Inosose dehydratase is a bacterial enzyme of inositol breakdown. The site considered here comprised two exposed strand segments, one near the N terminus and one further along the chain, together with neighboring loops and helices.

Target sequence: MTLCVKAHVGAAIWNTPTTLKVMEAVTSPAFGIDMDPSHIYRGGENPVEALAAVVHRVKHVHIRDCKGRQMNPGKPEMQANGRGDIDLLGYVRVLHENGYTGPLDLEVIGAKEYSVVQCAVIAAESRGHMQACLQACGAR

The starting design, a 65-residue minibinder: MTPAERLERAFERAYREMRALQRRLARLFGSPRVGEISALVYDDEGNFVDELWLEDDSLHFRLDL

Predicted complex (target, then binder):
């Protein structure tokens, strides 16, 4: 079992400096960082640079996109990978170059009332985009 | 112990450990809202089985890449 904390826009742990503070305080090998580029981007940082600063302690990745730097990441379909502003190719390149082999999960908020078909389209679009990014950096 | 009983105890341990971590981080940052805390559960062969969250109503998809 590995415990993770994910920086979250609006929380006490929300950016690179606060994430590094956690890493200094919790040194157990059973503890790691969960990185979500959307929370980092909406918090005002560059997700690729932030990832590079913590990547050796990253044990889980939630990967999703967003357009703009608002607290709310927009409608579920606009959270799909490829729909927003985030350099997801650069993001997965950093993961690959640093030997990350852990999970890649899409997390979508606001889809509670969406149909299974709507959710499947968002997931398939997002997976297809990330597959292309991984192929482009030689990881697939 | 049965496979079902082993899984139940693993989840109980995971939630206990997540709550302990949340309390520790809340003290460190002086805030109850610290971020999102999760537990990654692996089987005896080291394969990823599941992710557990203290509070979560989001939709999660393993991209299986």
């Amino acid at each position: 079992m590995t415990l993770c904390v994910k920086a979250h826009v609006g929380a006490a742990i929300w950016n690179t400096p606060t994430t590094l503070k956690v890493m200094e305080a919790v040194t157990s090998p059973a503890f790691g960082i969960d990185m979500d580029p959307s929370h980092i981007y909406r918090g005002g940082e560059n997700p690729v640079e932030a990832l590079a600063a913590v990547v050796h302690r990253v044990k889980h990745v939630h990967i999703r996109d967003c357009k703009g730097r608002q607290m709310n990441p927009g409608k579920p379909e606009m959270q799909a990978n490829g729909r927003g502003d985030i350099d997801l190719l650069g993001y997965v390149r950093v993961l690959h170059e640093n030997g990350y082999t852990g999970p890649l999960d899409l997390e979508v908020i606001g889809a509670k009332e969406y149909s299974v078909v709507q959710c499947a389209v968002i997931a398939a679009e997002s997976r297809g985009h990330m597959q292309a990014c991984l192929q482009a950096c030689g990881a697939r | 112990m049965t496979p079902a009983e082993r899984l139940e105890r693993a989840f109980e341990r995971a939630y206990r450990e997540m709550r302990a971590l949340q309390r520790r981080l809340a003290r460190l940052f002086g805030s109850p809202r610290v971020g999102e805390i999760s537990a990654l559960v692996y089987d005896d062969e080291g394969n990823f089985v599941d992710e557990l969250w203290l509070e979560d109503d989001s939709l999660h998809f393993r991209l299986d890449l």

Binder strand 1 paired with target T2, C4 and K6, and strand 3 and its flanking loops with target L104, L106 and V108, while the binder's helix lay against a largely nonpolar patch. All structures and binding outcomes were computed, and none was measured. Each variant was compared with the template, the best design up to that point.

## Variant 1: E36Q

Binder E36, in strand 1, formed a salt bridge with target K6 and packed against H8, but lay near the like-charged E107. With E36Q, predicted binding was essentially unchanged, and the template stood. Glutamine kept the backbone pairing and hydrogen-bonded to K6, so losing an attraction may have been offset by losing a repulsion.

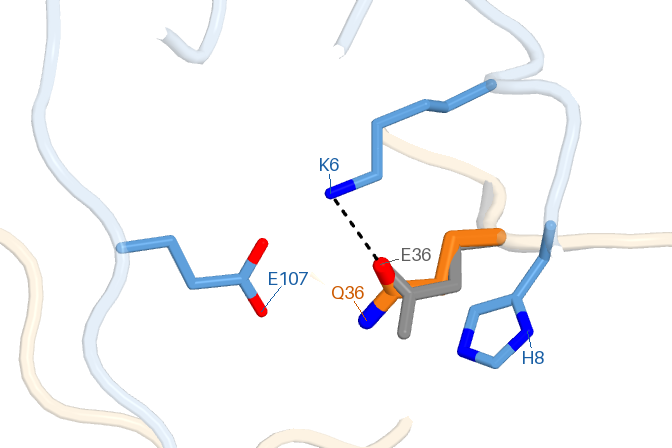
E36Q near target K6, H8 and E107, with the old side chain gray, the new one orange and target residues blue. Only one of the repeated predictions is pictured each time, with dashes for its possible hydrogen bonds; the discussion ignores those that don't recur across predictions.

## Variant 2: D64E

D64E lengthened an acidic side chain in the binder's tail, where only the backbone hydrogen-bonded to target R127. The variant was level with the template by the score and was set aside. That bond persisted, as expected of a contact that does not involve the side chain.

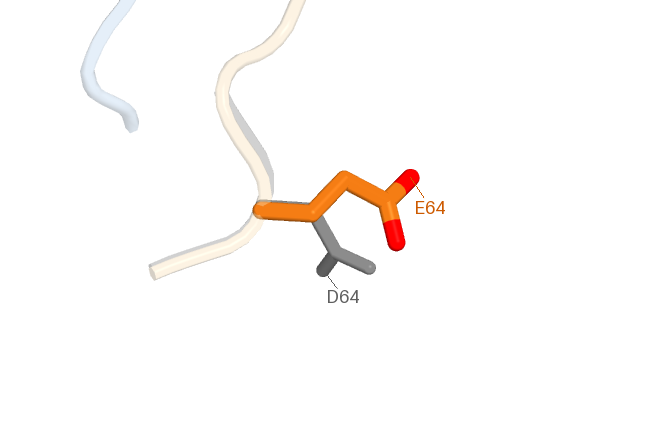
D64E, with no target residue close enough to be drawn.

## Variant 3: L59P

Binder L59, in the loop before strand 3, packed against target C119 and made a backbone hydrogen bond with V108. L59P gave stronger predicted binding and became the template. Proline kept the bond and rested against target A111 and K112, while binder D57 gained a salt bridge to K112. Its ring may have held the loop in a shape suited to that surface.

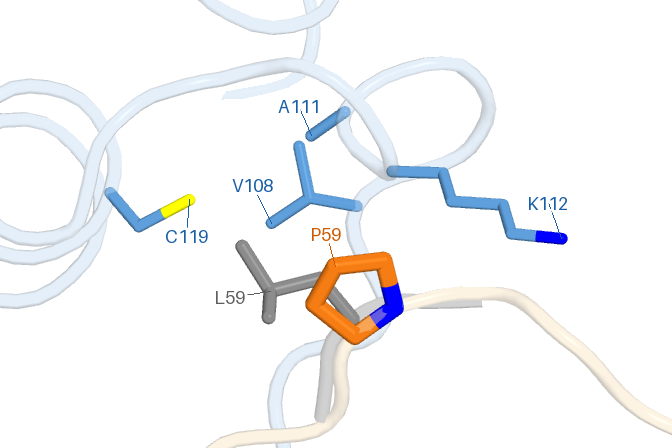
L59P with target V108, A111, K112 and C119.

## Variant 4: E36Q/E51P/E55D

Three acidic binder residues were replaced: E36, paired with target K6; E51, in strand 2 near target D105; and E55, in a loop with no steady contact. The combination was superior by the score, and all three substitutions were carried forward. Q36 still paired with K6, P51 packed against target H60, and D55 remained free. Relief of repulsion from D105 was a plausible cause, since E36Q alone had made little difference, but E51P was never tested singly.

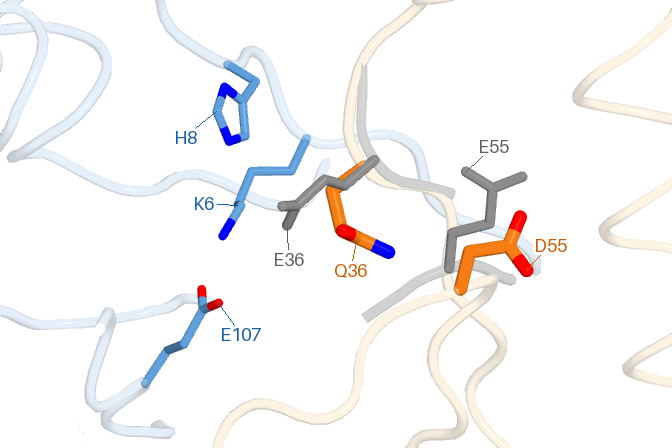
E36Q and E55D, with target K6, H8 and E107.

## Variant 5: R24L/L40N/F61I

In the template, helix residue R24 hydrogen-bonded to the backbone of target A25. Binder L40 packed against target T2, C4, K59 and H60, and binder F61 against L106, V108, C119 and A123. Replacing all three left predicted binding about the same, and the template was retained.

L24 only grazed target V26, N40 traded packing for hydrogen bonds to T2, H60 and the K59 backbone, and I61 kept its pairing with L106 while packing on A123. The new polar contacts may have compensated for lost packing.

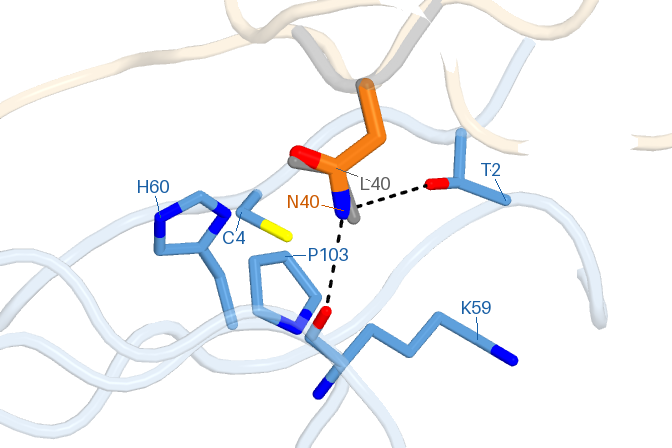
L40N among target T2, C4, K59, H60 and P103.

## Variant 6: M1Q

M1Q altered the binder's first residue, which had no lasting contact with the target. Predicted binding hardly moved, and the substitution was dropped. Glutamine likewise found no partner, consistent with a position outside the interface.

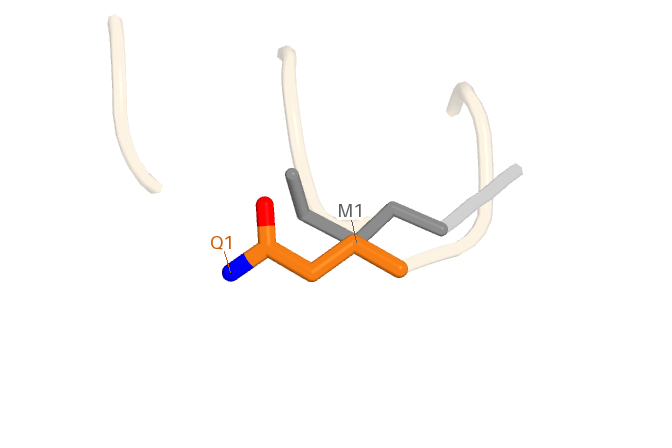
M1Q, with no target residue near enough to show.

## Variant 7: V34Y

Binder V34, in the loop before strand 1, made a backbone hydrogen bond with target I13. Predicted binding was far weaker with V34Y, which was not adopted. The bond survived, so the contacts did not explain the loss. A large aromatic ring may have been hard to accommodate in this loop.

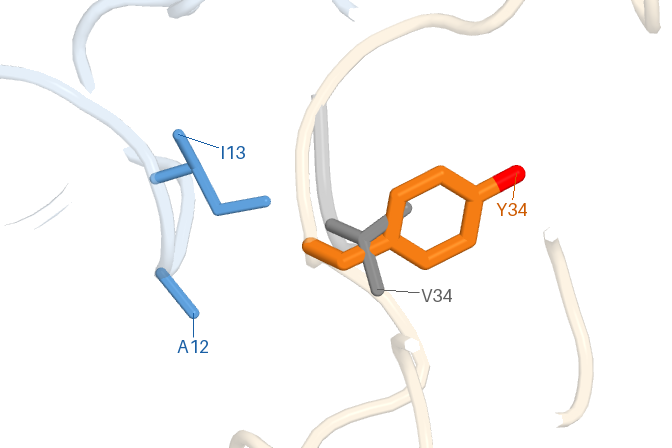
V34Y beside target A12 and I13.

## Variant 8: S38A

S38A removed a hydroxyl from binder strand 1, at a residue whose backbone paired with target C4. The score placed it alongside the template, which stayed. Alanine preserved the pairing, and although some packing lapsed elsewhere, the hydroxyl appeared dispensable.

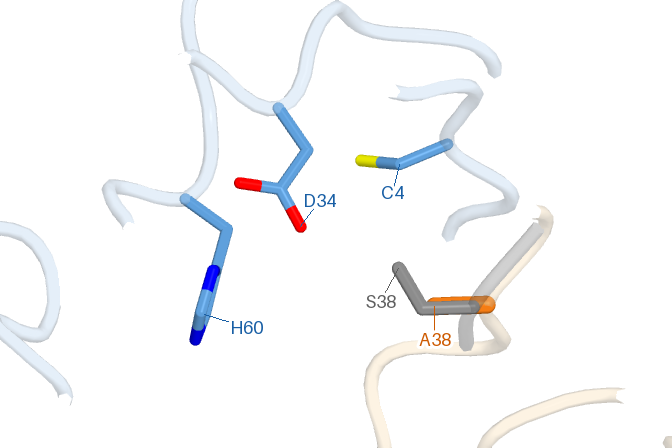
S38A with target C4, D34 and H60.

## Variant 9: H60G

The binder's H60, in strand 3, hydrogen-bonded to target H62 and packed against both H62 and E107. H60G weakened predicted binding and was discarded. Glycine merely brushed target V108, and the preceding binder loop lost its salt bridge to K112 and its backbone bond to V108. The substitution probably removed useful polar contacts and also loosened the strand.

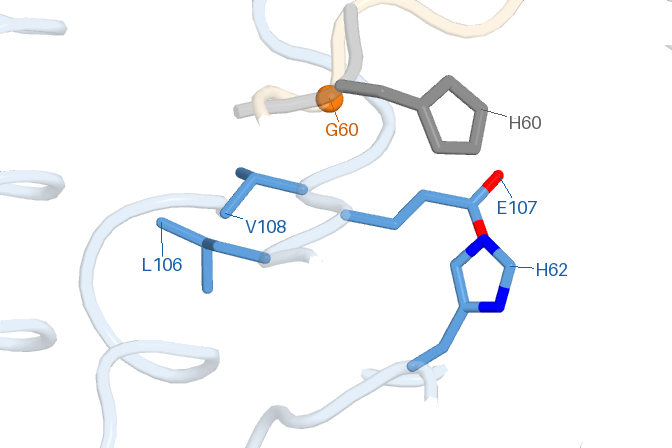
H60G near target H62, L106, E107 and V108.

## Variant 10: F29Y/Y42F/L63S

Binder F29, in the helix, nestled among target A12, I13, T18, K21 and V22, whereas binder Y42 scarcely reached M1 and T2. Binder L63 packed against target I63, L104, L106 and R127. The triple substitution was inferior by the score, leaving the template in place.

Y29 kept its packing and added hydrogen bonds to the backbone of target T18 and V22, and F42 stayed peripheral. S63 retained only its backbone pairing with L104. Lost nonpolar packing there was a likely cost, although the substitutions were not separated.

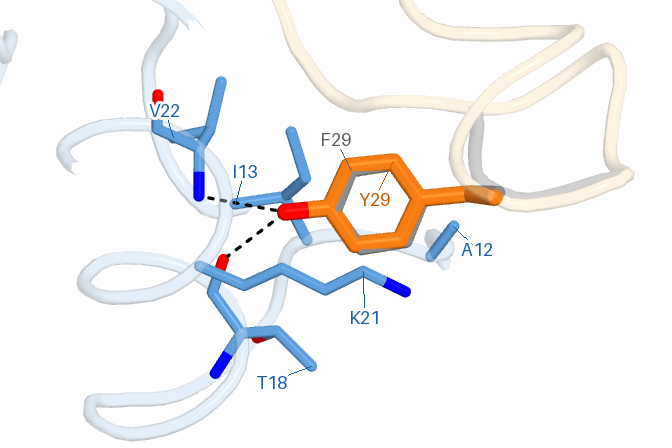
F29Y among target A12, I13, T18, K21 and V22.

## Variant 11: L40M

L40M put a longer, flexible side chain where the binder's leucine packed against target T2, C4, K59 and H60. Predicted binding was comparable, so leucine remained. Methionine kept those contacts and also reached P103, apparently filling the same space to similar effect.

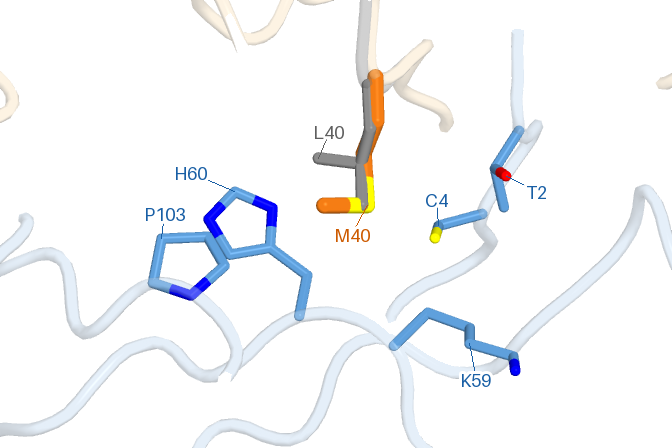
L40M with target T2, C4, K59, H60 and P103.

## Variant 12: F61S

Binder F61 paired through its backbone with target L106 and packed against L106, V108, C119 and A123. Weaker predicted binding followed F61S, and the template was kept. Serine made only glancing contact with L106, and binder D57 and S58 lost their bonds to target K112 and E107. Since isoleucine had been tolerated in variant 5, the position seemed to need nonpolar bulk, though not necessarily a ring.

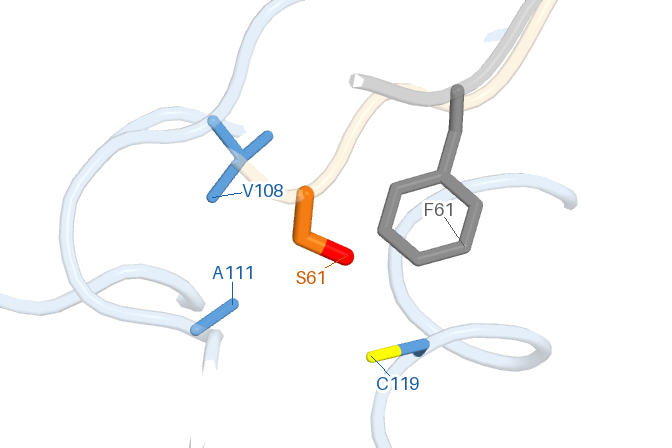
F61S near target V108, A111 and C119, with the old binder laid onto the new pose.

## Variant 13: G35D

G35D added a charged side chain just before binder strand 1, where glycine lay lightly against target K6, H8, A11 and I13. This variant was inferior by the score and went no further. Aspartate formed no salt bridge with K6, and binder V34 lost its backbone bond to I13. The loop may have depended on glycine's small size or conformational freedom.

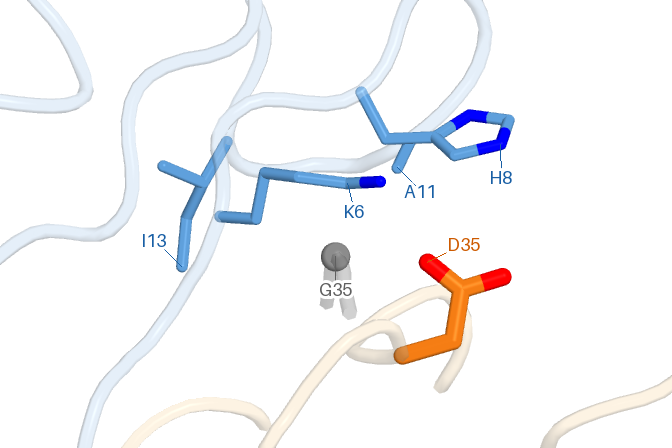
G35D beside target K6, H8, A11 and I13.

## Variant 14: V34L/F61I/D64N

Binder V34 and D64 made backbone bonds to target I13 and R127, respectively, while F61 occupied the nonpolar patch around target L106. With all three replaced, predicted binding was weaker, and the template was unchanged.

L34 added packing on I13, and N64 a hydrogen bond to target D105. I61 moved its backbone pairing from L106 to V108, packing against V108, A111, C119 and I122, and the salt bridge to target K112 disappeared. The displaced strand or the larger residue at position 34 could have been responsible, but neither was isolated.

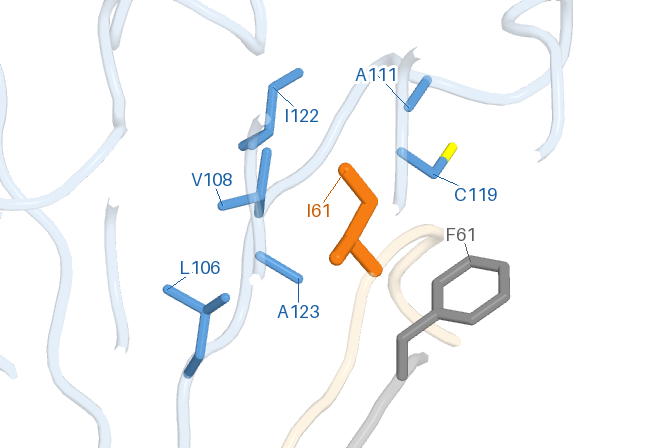
F61I with target L106, V108, A111, C119, I122 and A123, with the old binder laid onto the new pose.

## Variant 15: L40Y

L40Y introduced an aromatic ring at the binder position that touched target T2, C4, K59 and H60. Predicted binding weakened, and leucine was retained. Tyrosine hydrogen-bonded to target H60 but no longer packed against C4 or K59. As methionine and, in combination, asparagine had been tolerated, the ring's rigid bulk was the likelier problem than its polarity.

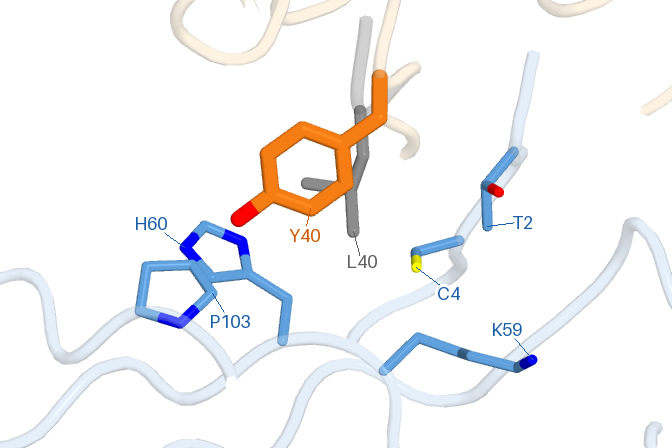
L40Y among target T2, C4, K59, H60 and P103.

## Variant 16: F29H

F29H placed a smaller, more polar ring where the binder's phenylalanine met target A12, I13, T18, K21 and V22. It was far inferior by the score and was not kept. Histidine made no steady contact and the pose shifted, with binder F11 now lying against target M1, T2 and L3, and binder E17 and L21 losing their packing there. This suggested that F29 anchored the helix through nonpolar contact.

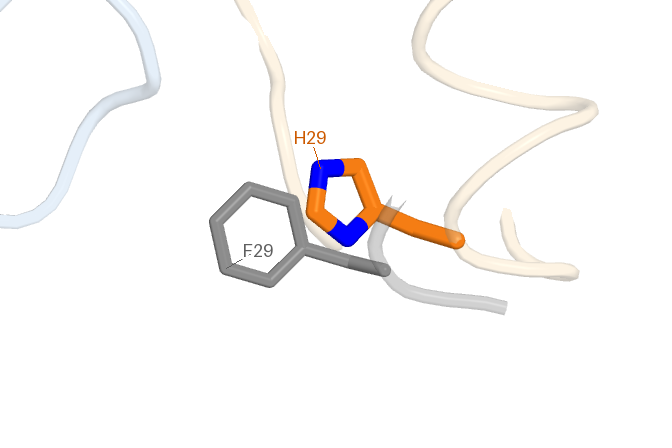
F29H, with the old binder laid onto the new pose and no target residue close enough to be drawn.

## Variant 17: M18S

Binder M18, in the helix, was only marginally in contact with target L3. M18S made predicted binding stronger and became the template. Serine was just as peripheral, but binder I37 gained packing against target V5. The smaller residue may have let strand 1 settle, although the same contact had appeared with L40Y and could not by itself explain the gain.

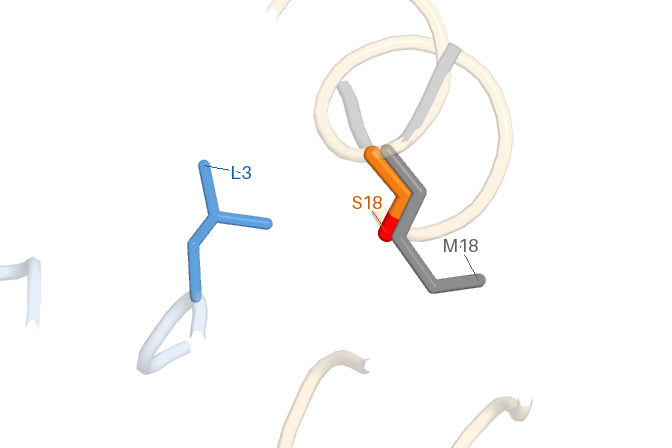
M18S near target L3.

## The resulting design

The best design carried M18S/E36Q/E51P/E55D/L59P. Its interface was modelled with confidence, and its predicted binding was far stronger than that of the starting design.

Final sequence: MTPAERLERAFERAYRESRALQRRLARLFGSPRVGQISALVYDDEGNFVDPLWLDDDSPHFRLDL

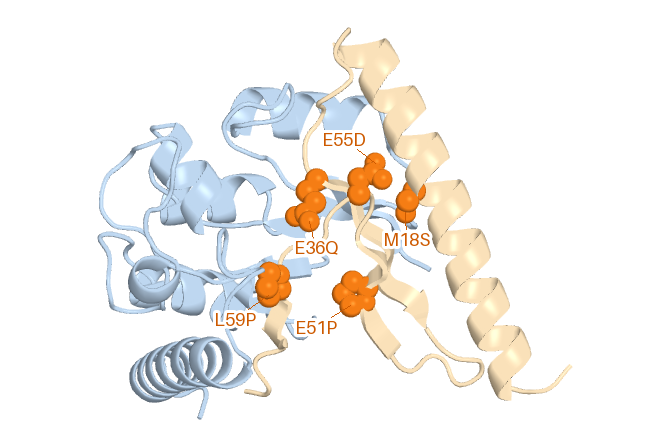
The whole final complex, with the target pale blue, the binder pale orange and side chains that differ from the start as orange spheres.

## What the target favored

The predictions favored backbone pairing along both target strands, through binder positions 36, 38 and 40 on one and 61 and 63 on the other. Around this framework they favored phenylalanine at 29 against the target's A12–V22 patch, nonpolar bulk at 61 and probably 63, and histidine at 60 beside target H62 and E107. Leucine and methionine served equally at binder position 40.

Proline at binder position 59 and serine at 18 each strengthened predicted binding, and removing the acid at 51, near target D105, probably helped. The predictions argued against enlarging binder V34, placing aspartate at 35 or tyrosine at 40, and replacing F29 with histidine, H60 with glycine or F61 with serine.